# A minibinder against a Phenylobacterium AMP-binding enzyme

The starting design is a 72-residue minibinder that lays two helices against an AMP-binding enzyme from Phenylobacterium. Structures and binding effects here are computed, not measured.

Target: MLRGHHAVAEAAVVGALVEGKAESLWAFVTPDPDIMASDVLAADLKGYMRREIGEHGVPAVVIFGPLPKTHSGEVVRPVLHRIAQTGEPGDVSGLADPAVGPALAKLRADALAG

Starting binder: RNRFRRAYAAYLLRRRLRRLFFLLARSILEEFAERRRRRDRDEDDDDDDDDDEVRRLYARAYQFLIRWANSQ

Modelled complex:
Amino acid sequence: MLRGHHAVAEAAVVGALVEGKAESLWAFVTPDPDIMASDVLAADLKGYMRREIGEHGVPAVVIFGPLPKTHSGEVVRPVLHRIAQTGEPGDVSGLADPAVGPALAKLRADALAG
Amino acid sequence: RNRFRRAYAAYLLRRRLRRLFFLLARSILEEFAERRRRRDRDEDDDDDDDDDEVRRLYARAYQFLIRWANSQ
Repeated sequence: MLRGHHAVAEAAVVGALVEGKAESLWAFVTPDPDIMASDVLAADLKGYMRREIGEHGVPAVVIFGPLPKTHSGEVVRPVLHRIAQTGEPGDVSGLADPAVGPALAKLRADALAG
Repeated sequence: RNRFRRAYAAYLLRRRLRRLFFLLARSILEEFAERRRRRDRDEDDDDDDDDDEVRRLYARAYQFLIRWANSQ
């Protein structure tokens, strides 16, 4: 049964263990179409999460980009886990748009280079 | 002069940010539920400080979702 959730904004959080670092939370966010992704937005999200759910719930990394989904619209979390932990999307054949995998991999690489 | 427009724009931004926070909090709960299912597949029954922190985070995320629902 579909619930009619076609949020303009979408978000997913995964835990990731990156080599040389403690396990941390990574957030992948698609903001509303008229909101520009930026470091300011990321900081605002982190600040709000810190205030509302505590420091341990604040994602260490926020990536703005598309989310990997099945053809039915469900977020494919295994792809997000692989990208966060290793930088590789893995098998993307089940995604409605397989290009999301490589796009997120690049966004991850850009985020970690800074 | 443009105080109304600025106040309205700030209101819209805050509402959108609150929705994003709701989505993030819900996804944190999904992540912890998924982690628990993977752990149950393994025989590892030892806990550690991370498990206590996860339980506290889960409780706070749940409380946030309740507050969000009551404010809408």

The binder's first helix rests Leu20, Phe21, Leu24 and Ile28 on a hydrophobic surface that includes target Val13, Val29, Leu45, Tyr48 and Met49. Salt bridges flank this patch, reaching target Asp34 at one end and Glu23 and Arg77 at the other. The second helix covers target Glu52, Ile53 and His56. Each design alters the baseline, the best binder so far.

## 1. Arg60Gly and Ala61Arg

On the binder's second helix, Arg60 leans on target Ile53, which Ala61 only grazes. The model suggests that this pair of swaps lowers affinity.

No reliable pose emerges, so contacts cannot explain the loss. Glycine may weaken the helix, or arginine may crowd the interface.

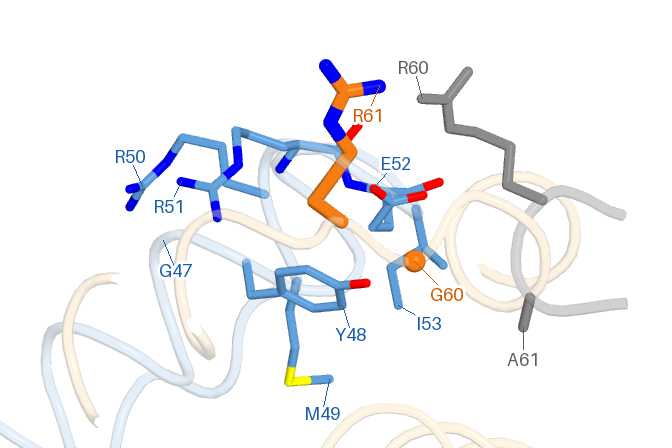
Arg60Gly and Ala61Arg overlaid on the baseline pose near target Glu52 and Ile53, with old side chains gray, new ones orange and target residues blue. These views use one predicted model apiece and draw its polar contacts as dashes; the text counts only contacts that most of the models share.

## 2. Ser27Ala

Binder Ser27 sits against target Ala12 and Val13, hydrogen bonding to the Val13 backbone and to Arg77. Swap in alanine and predicted binding stays about level.

Ala27 touches target Ala11, Ala12 and Val13 without those hydrogen bonds, so the hydroxyl appears dispensable. Serine stays.

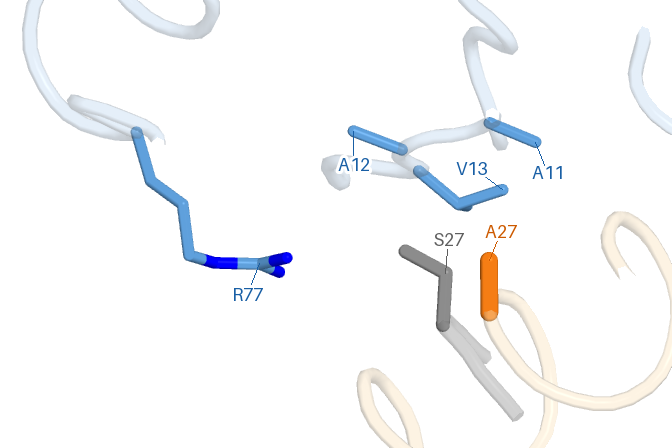
Ser27Ala beside target Ala11, Ala12, Val13 and Arg77.

## 3. Leu13Tyr

Leu13, early in the binder's first helix, hardly reaches target Ile35. With tyrosine here, the binder is predicted to hold the target far more tightly.

Tyr13 lies against target Ile35, Leu41 and Asp44 and hydrogen bonds to Asp44, while binder Leu17 picks up target Asp44 and Tyr48. A ring with a polar tip probably suits this greasy patch with its acidic rim. This becomes the baseline.

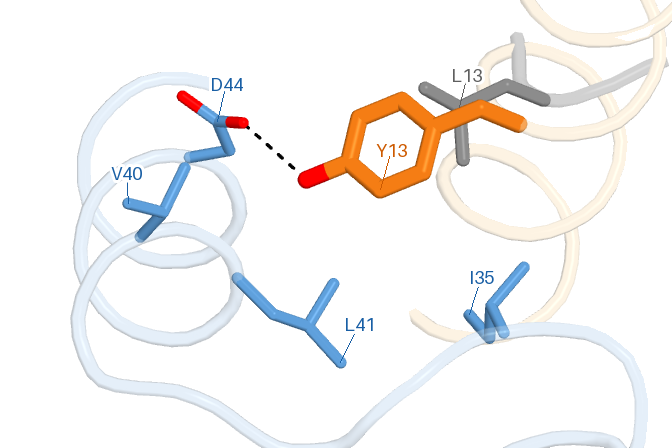
Leu13Tyr beside target Ile35, Leu41 and Asp44.

## 4. Phe21Val and Ile28Leu

In the baseline, binder Phe21 spans target Tyr48, Met49, Glu52 and Ile53, and binder Ile28 touches target Val13. The model suggests that the two swaps raise affinity.

Val21 keeps only target Tyr48, and Leu28 shifts to target Leu25 and Gly57. Binder Ala61 and Phe64 gain contact with target Ile53 and Tyr48, respectively. Less bulk may let the second helix settle, though neither swap can be credited alone. Both carry forward.

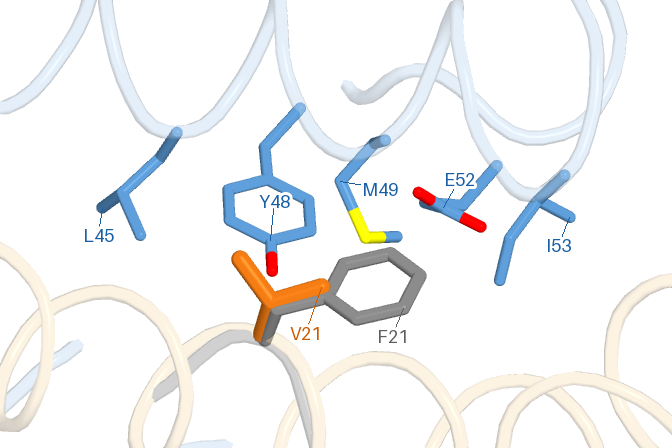
Phe21Val beside target Tyr48, Met49, Glu52 and Ile53.

## 5. Arg19His and Arg60His

Binder Arg19 forms a salt bridge with target Asp32, while binder Arg60 touches target Ile53 and hydrogen bonds to its backbone. With both histidines, expected binding is much like the baseline's.

His19 hydrogen bonds to target Asp32 and His60 keeps the Ile53 contacts, so histidine seems an adequate substitute. The arginines stay.

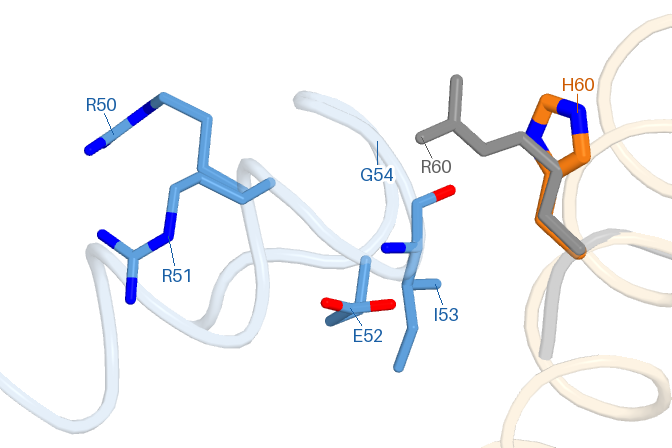
Arg60His beside target Arg51, Glu52 and Ile53.

## 6. Arg35Ile and Leu57Ala

Binder Arg35 pairs with target Glu23, and binder Leu57 covers target Ile53, His56 and Gly57. Together, the swaps are predicted to bind about as tightly as the baseline.

Ile35 gives up the salt bridge, Ala57 retains only target His56, and binder Leu28 gains target Ile53. The effects could be small or could cancel. The pair is not adopted.

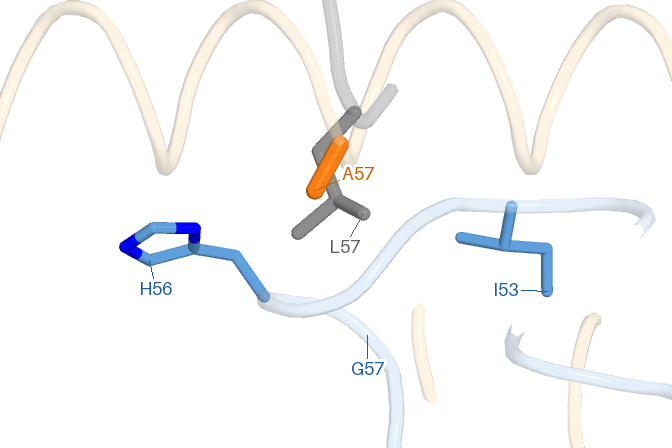
Leu57Ala beside target Ile53, His56 and Gly57.

## 7. Leu57Ala

This design changes only binder Leu57, which lies across target Ile53, His56 and Gly57. The model suggests that alanine here leaves affinity higher than before.

Again Ala57 touches only target His56 while binder Leu28 reaches target Ile53, so trimming one side chain may make room for another. By comparison, Arg35Ile appears to cancel this benefit in design 6. Ala57 joins the baseline.

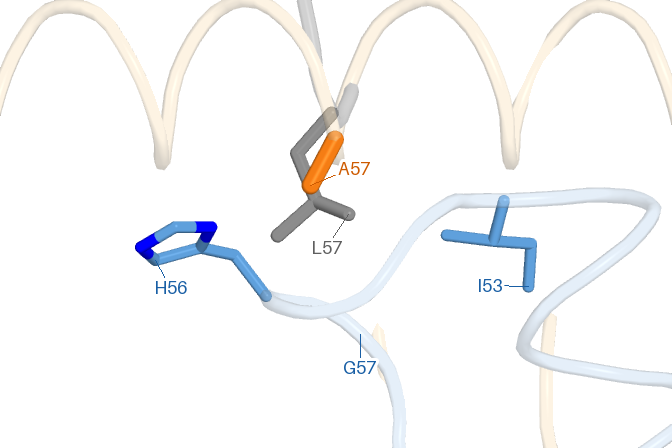
Leu57Ala alone, beside target Ile53, His56 and Gly57.

## 8. Glu53His

Glu53, on the binder's second helix, rests against target His56. Swap in histidine and computed binding barely moves.

His53 makes the same contact, suggesting that the negative charge contributes little. The baseline stands.

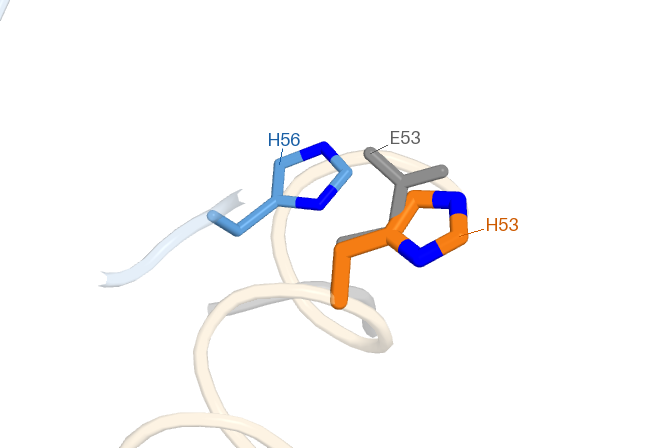
Glu53His beside target His56.

## 9. Ala61His

Binder Ala61 now sits against target Ile53. With histidine there, the design is predicted to bind more loosely.

His61 reaches target Tyr48, Glu52 and Ile53, but binder Leu28 loses target Ile53, Ala57 loses target His56, and Arg60 loses a hydrogen bond to the target's Arg51 backbone. The ring probably props the second helix away. Alanine stays.

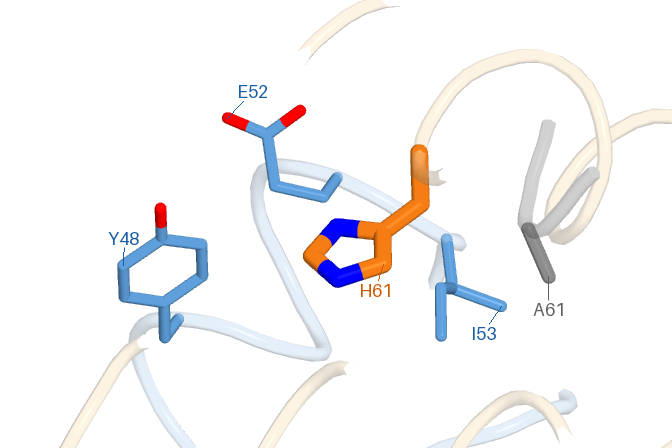
Ala61His beside target Tyr48, Glu52 and Ile53, with the old binder overlaid on the new pose.

## 10. Asp50Arg and Glu53Asn

Binder Asp50 has no lasting contact with the target, and binder Glu53 touches target His56. The model suggests that these swaps leave affinity about where it is.

Arg50 only brushes target Glu23, and Asn53 keeps His56. Both positions seem peripheral, and neither swap is kept.

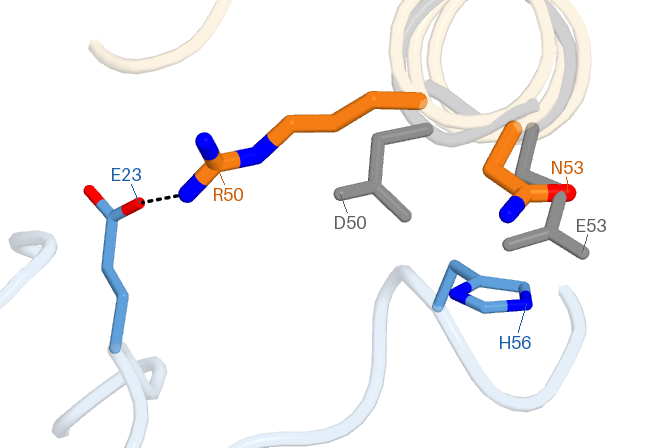
Asp50Arg and Glu53Asn near target Glu23 and His56.

## 11. Ser27Ile

Binder Ser27 still nestles against target Ala12 and Val13, hydrogen bonding to the Val13 backbone and Arg77. Swap in isoleucine and the predicted result is a much weaker binder.

Ile27 contacts target Ala11, Ala12 and Val13, but binder Leu20, Leu24 and Leu28 lose target Val29, Val13 and Ile53, respectively. Since alanine also lacks the hydroxyl and is tolerated, branched bulk against the target strand is the likelier problem. Serine remains.

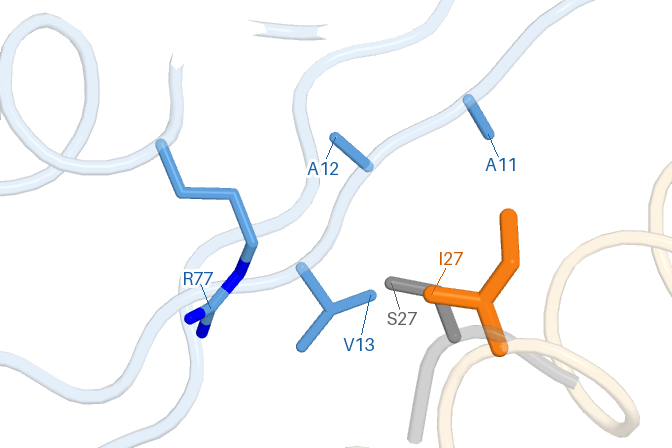
Ser27Ile beside target Ala11, Ala12, Val13 and Arg77.

## 12. Leu24Phe

Binder Leu24 sits centrally among target Ala11, Val13, Leu45 and Met49. With phenylalanine, predicted binding is far looser.

Phe24 keeps those partners and adds target Ala27, Val29 and Pro59, while binder Leu28 loses target Ile53. Despite the wider reach, the ring probably overfills a pocket that leucine already fits. Leucine stays.

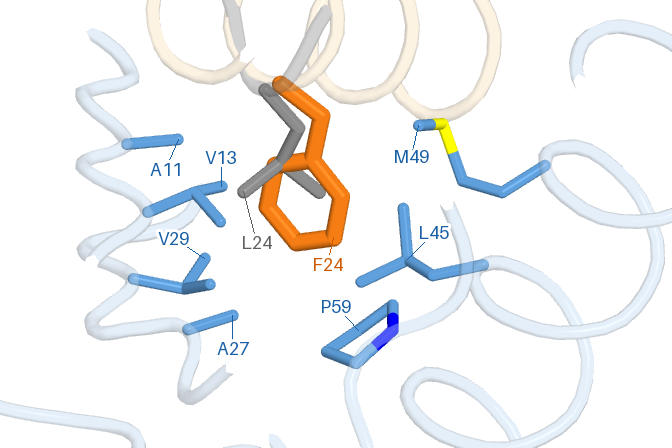
Leu24Phe among target Ala11, Val13, Ala27, Val29, Leu45, Met49 and Pro59.

## 13. Val21Trp

Binder Val21 touches only target Tyr48. The model suggests that tryptophan leaves affinity far lower.

Trp21 spreads over target Tyr48, Met49, Glu52 and Ile53, much as the original phenylalanine does, and hydrogen bonds to the Tyr48 backbone. The contacts alone do not explain the drop, but crowding would fit both this design and design 4. Valine stays.

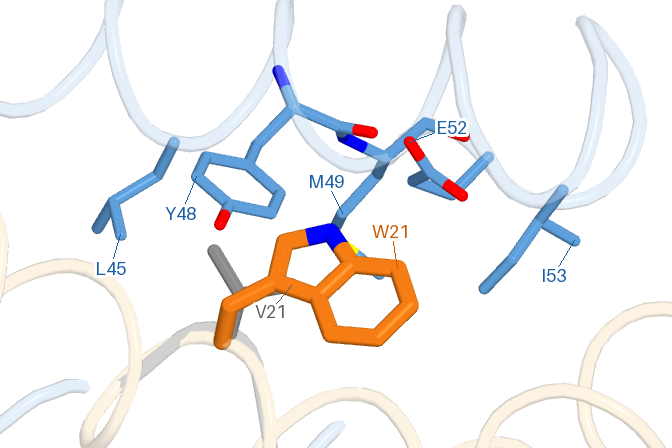
Val21Trp beside target Tyr48, Met49, Glu52 and Ile53.

## 14. Glu31Trp

Binder Glu31 touches target Val14, pairs with Arg77 and hydrogen bonds to His81 and the Gly15 backbone, but lies near the like-charged Glu23. Swap in tryptophan and expected binding is about the same.

Trp31 lies on target Val14 and Gly15. The polar links go, as does binder Arg35's bridge to target Glu23. New packing and relief of repulsion may offset those losses. Glutamate stays.

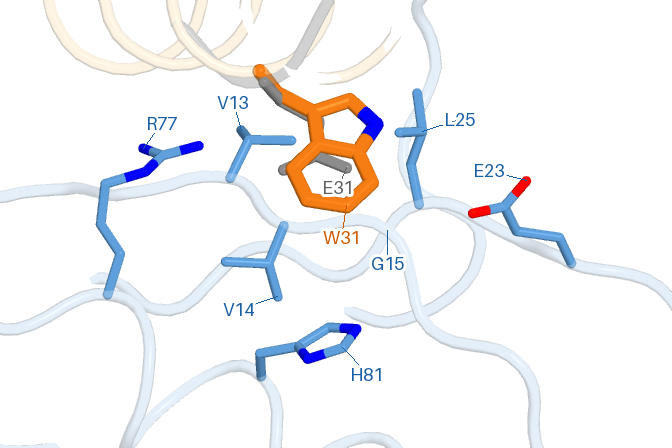
Glu31Trp near target Val14, Gly15, Glu23, Arg77 and His81.

## 15. Leu20Lys

Binder Leu20 contacts target Val29, Pro31, Leu41 and Leu45. With lysine, the design is predicted to bind about as tightly as the baseline.

Lys20 keeps target Val29, forms salt bridges with Glu10 and Asp32, and hydrogen bonds to the Thr30 backbone. Reaching this acidic edge seems to repay the lost hydrophobic contact. The swap is not adopted.

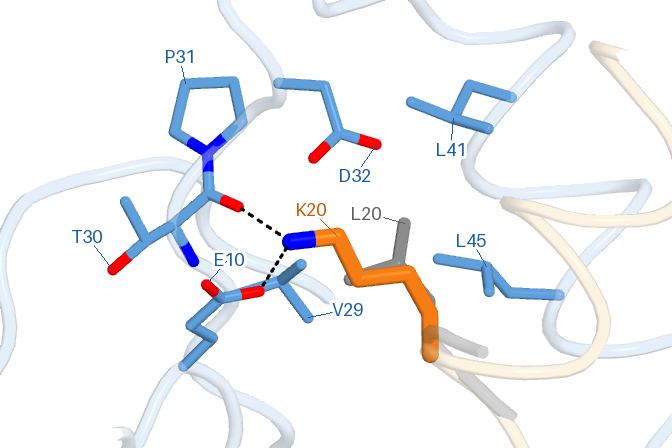
Leu20Lys near target Glu10, Val29, Thr30 and Asp32.

## 16. Leu28Asp and Phe32Tyr

Binder Leu28 fits against target Leu25, Ile53 and Gly57, while binder Phe32 scarcely meets target His56. The model suggests that the pair leaves affinity far lower.

The pose is too uncertain to read. Burying aspartate in a hydrophobic site is a plausible cause, but the swaps are not separated. Both are dropped.

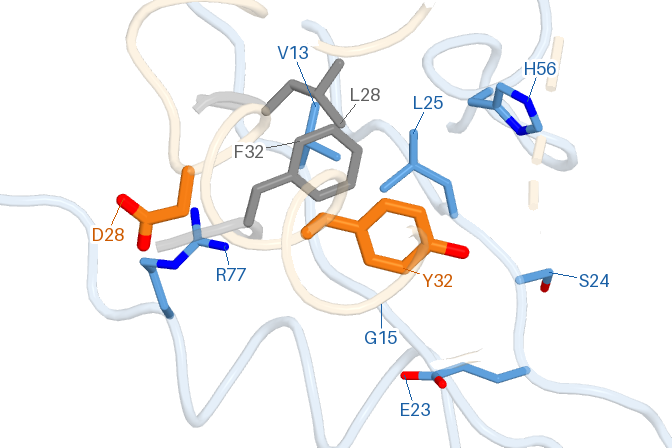
Leu28Asp and Phe32Tyr near target Val13, Leu25 and His56.

## 17. Tyr13Thr

Binder Tyr13 covers target Ile35 and Leu41 and hydrogen bonds to Asp44. Swap in threonine and the binder ends up weaker in the model.

Like the original leucine, Thr13 only skims target Ile35, and binder Leu20 and Phe64 lose target Leu41 and Tyr48, respectively. A hydroxyl without tyrosine's reach is apparently not enough. Tyrosine stays.

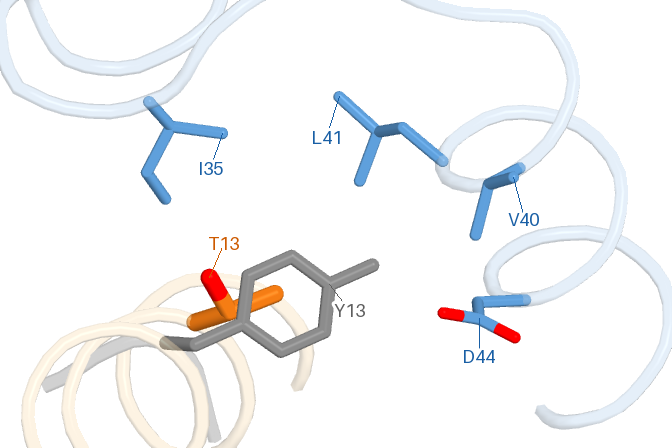
Tyr13Thr beside target Ile35, Leu41 and Asp44.

## 18. Leu23Ile

Binder Leu23 lies along target Ala9 and Glu10. With isoleucine, predicted binding is essentially unchanged.

Ile23 keeps target Ala9 and trades Glu10 for Ala11, so this spot seems to accept either shape. The baseline stands.

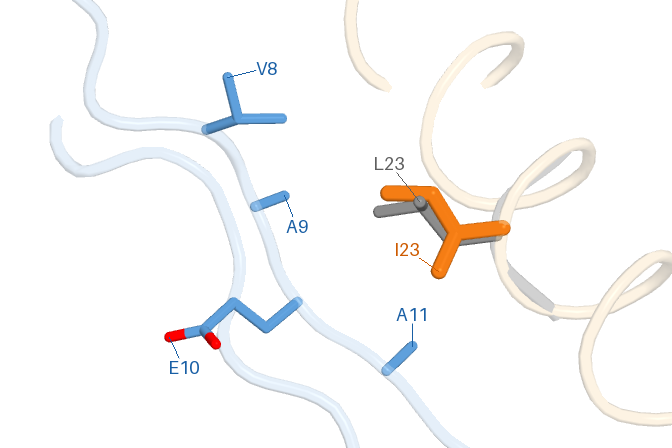
Leu23Ile beside target Ala9, Glu10 and Ala11.

## 19. Leu23Arg and Arg35Leu

Binder Leu23 touches target Ala9 and Glu10, and binder Arg35 pairs with target Glu23. The model suggests that these swaps lower affinity.

Arg23 keeps leucine's partners without forming a salt bridge. Leu35 loses the bridge to target Glu23, and binder Glu34 loses its own to target Arg77. Replacing Arg35 may be costly, as design 6 suggests, but either swap could be responsible. Neither is kept.

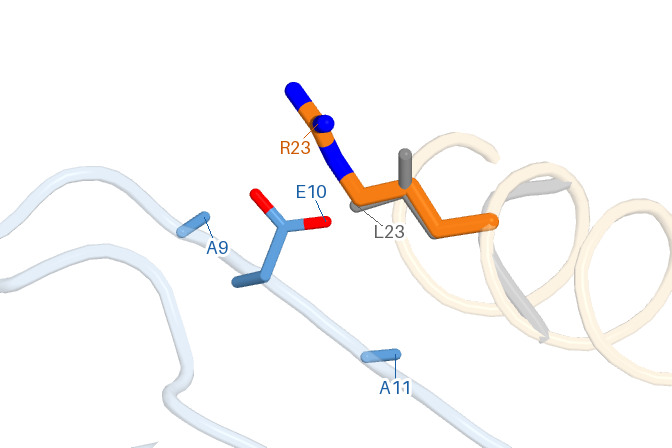
Leu23Arg beside target Ala9, Glu10 and Ala11.

## What the target wants

The best binder is design 7, carrying Leu13Tyr, Phe21Val, Ile28Leu and Leu57Ala. It is predicted to bind far better than the start, with a confidently modelled interface.

Final binder: RNRFRRAYAAYLYRRRLRRLVFLLARSLLEEFAERRRRRDRDEDDDDDDDDDEVRRAYARAYQFLIRWANSQ

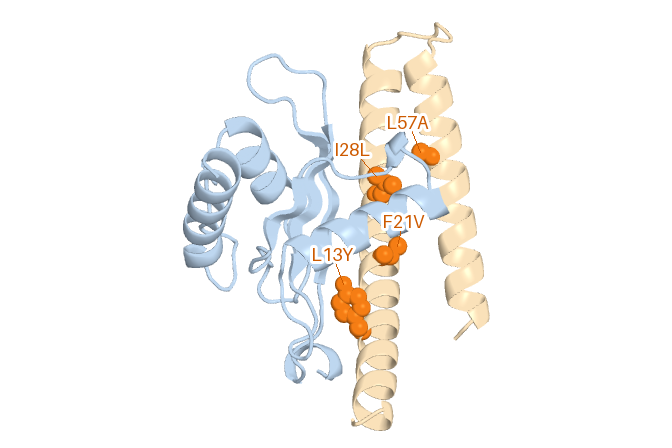
The final complex, with the target pale blue, the binder pale orange and side chains that differ from the start as orange spheres.

The predictions favor a closely fitted hydrophobic core along the binder's first helix. Tyrosine at 13 reaches target Ile35, Leu41 and Asp44, leucine at 24 fills the central pocket, and valine at 21 works in combination with leucine at 28. They also favor small binder residues where the surfaces come close: serine or alanine at 27, and alanine at 57 and 61.

Around that core, the best design pairs binder Arg16 and Arg19 with target Asp32, Arg35 with target Glu23, and Glu30, Glu31 and Glu34 with target Arg77. Arg35 looks worth keeping, though it is never changed alone. Binder positions 20, 31 and 53 tolerate quite different chemistry without predicted gain.

The predictions argue against aromatic bulk at binder positions 21, 24 and 61, isoleucine at 27, a short side chain at 13 and, less certainly, a charge at 28. On this surface, a side chain that touches more of the target often comes with weaker predicted binding.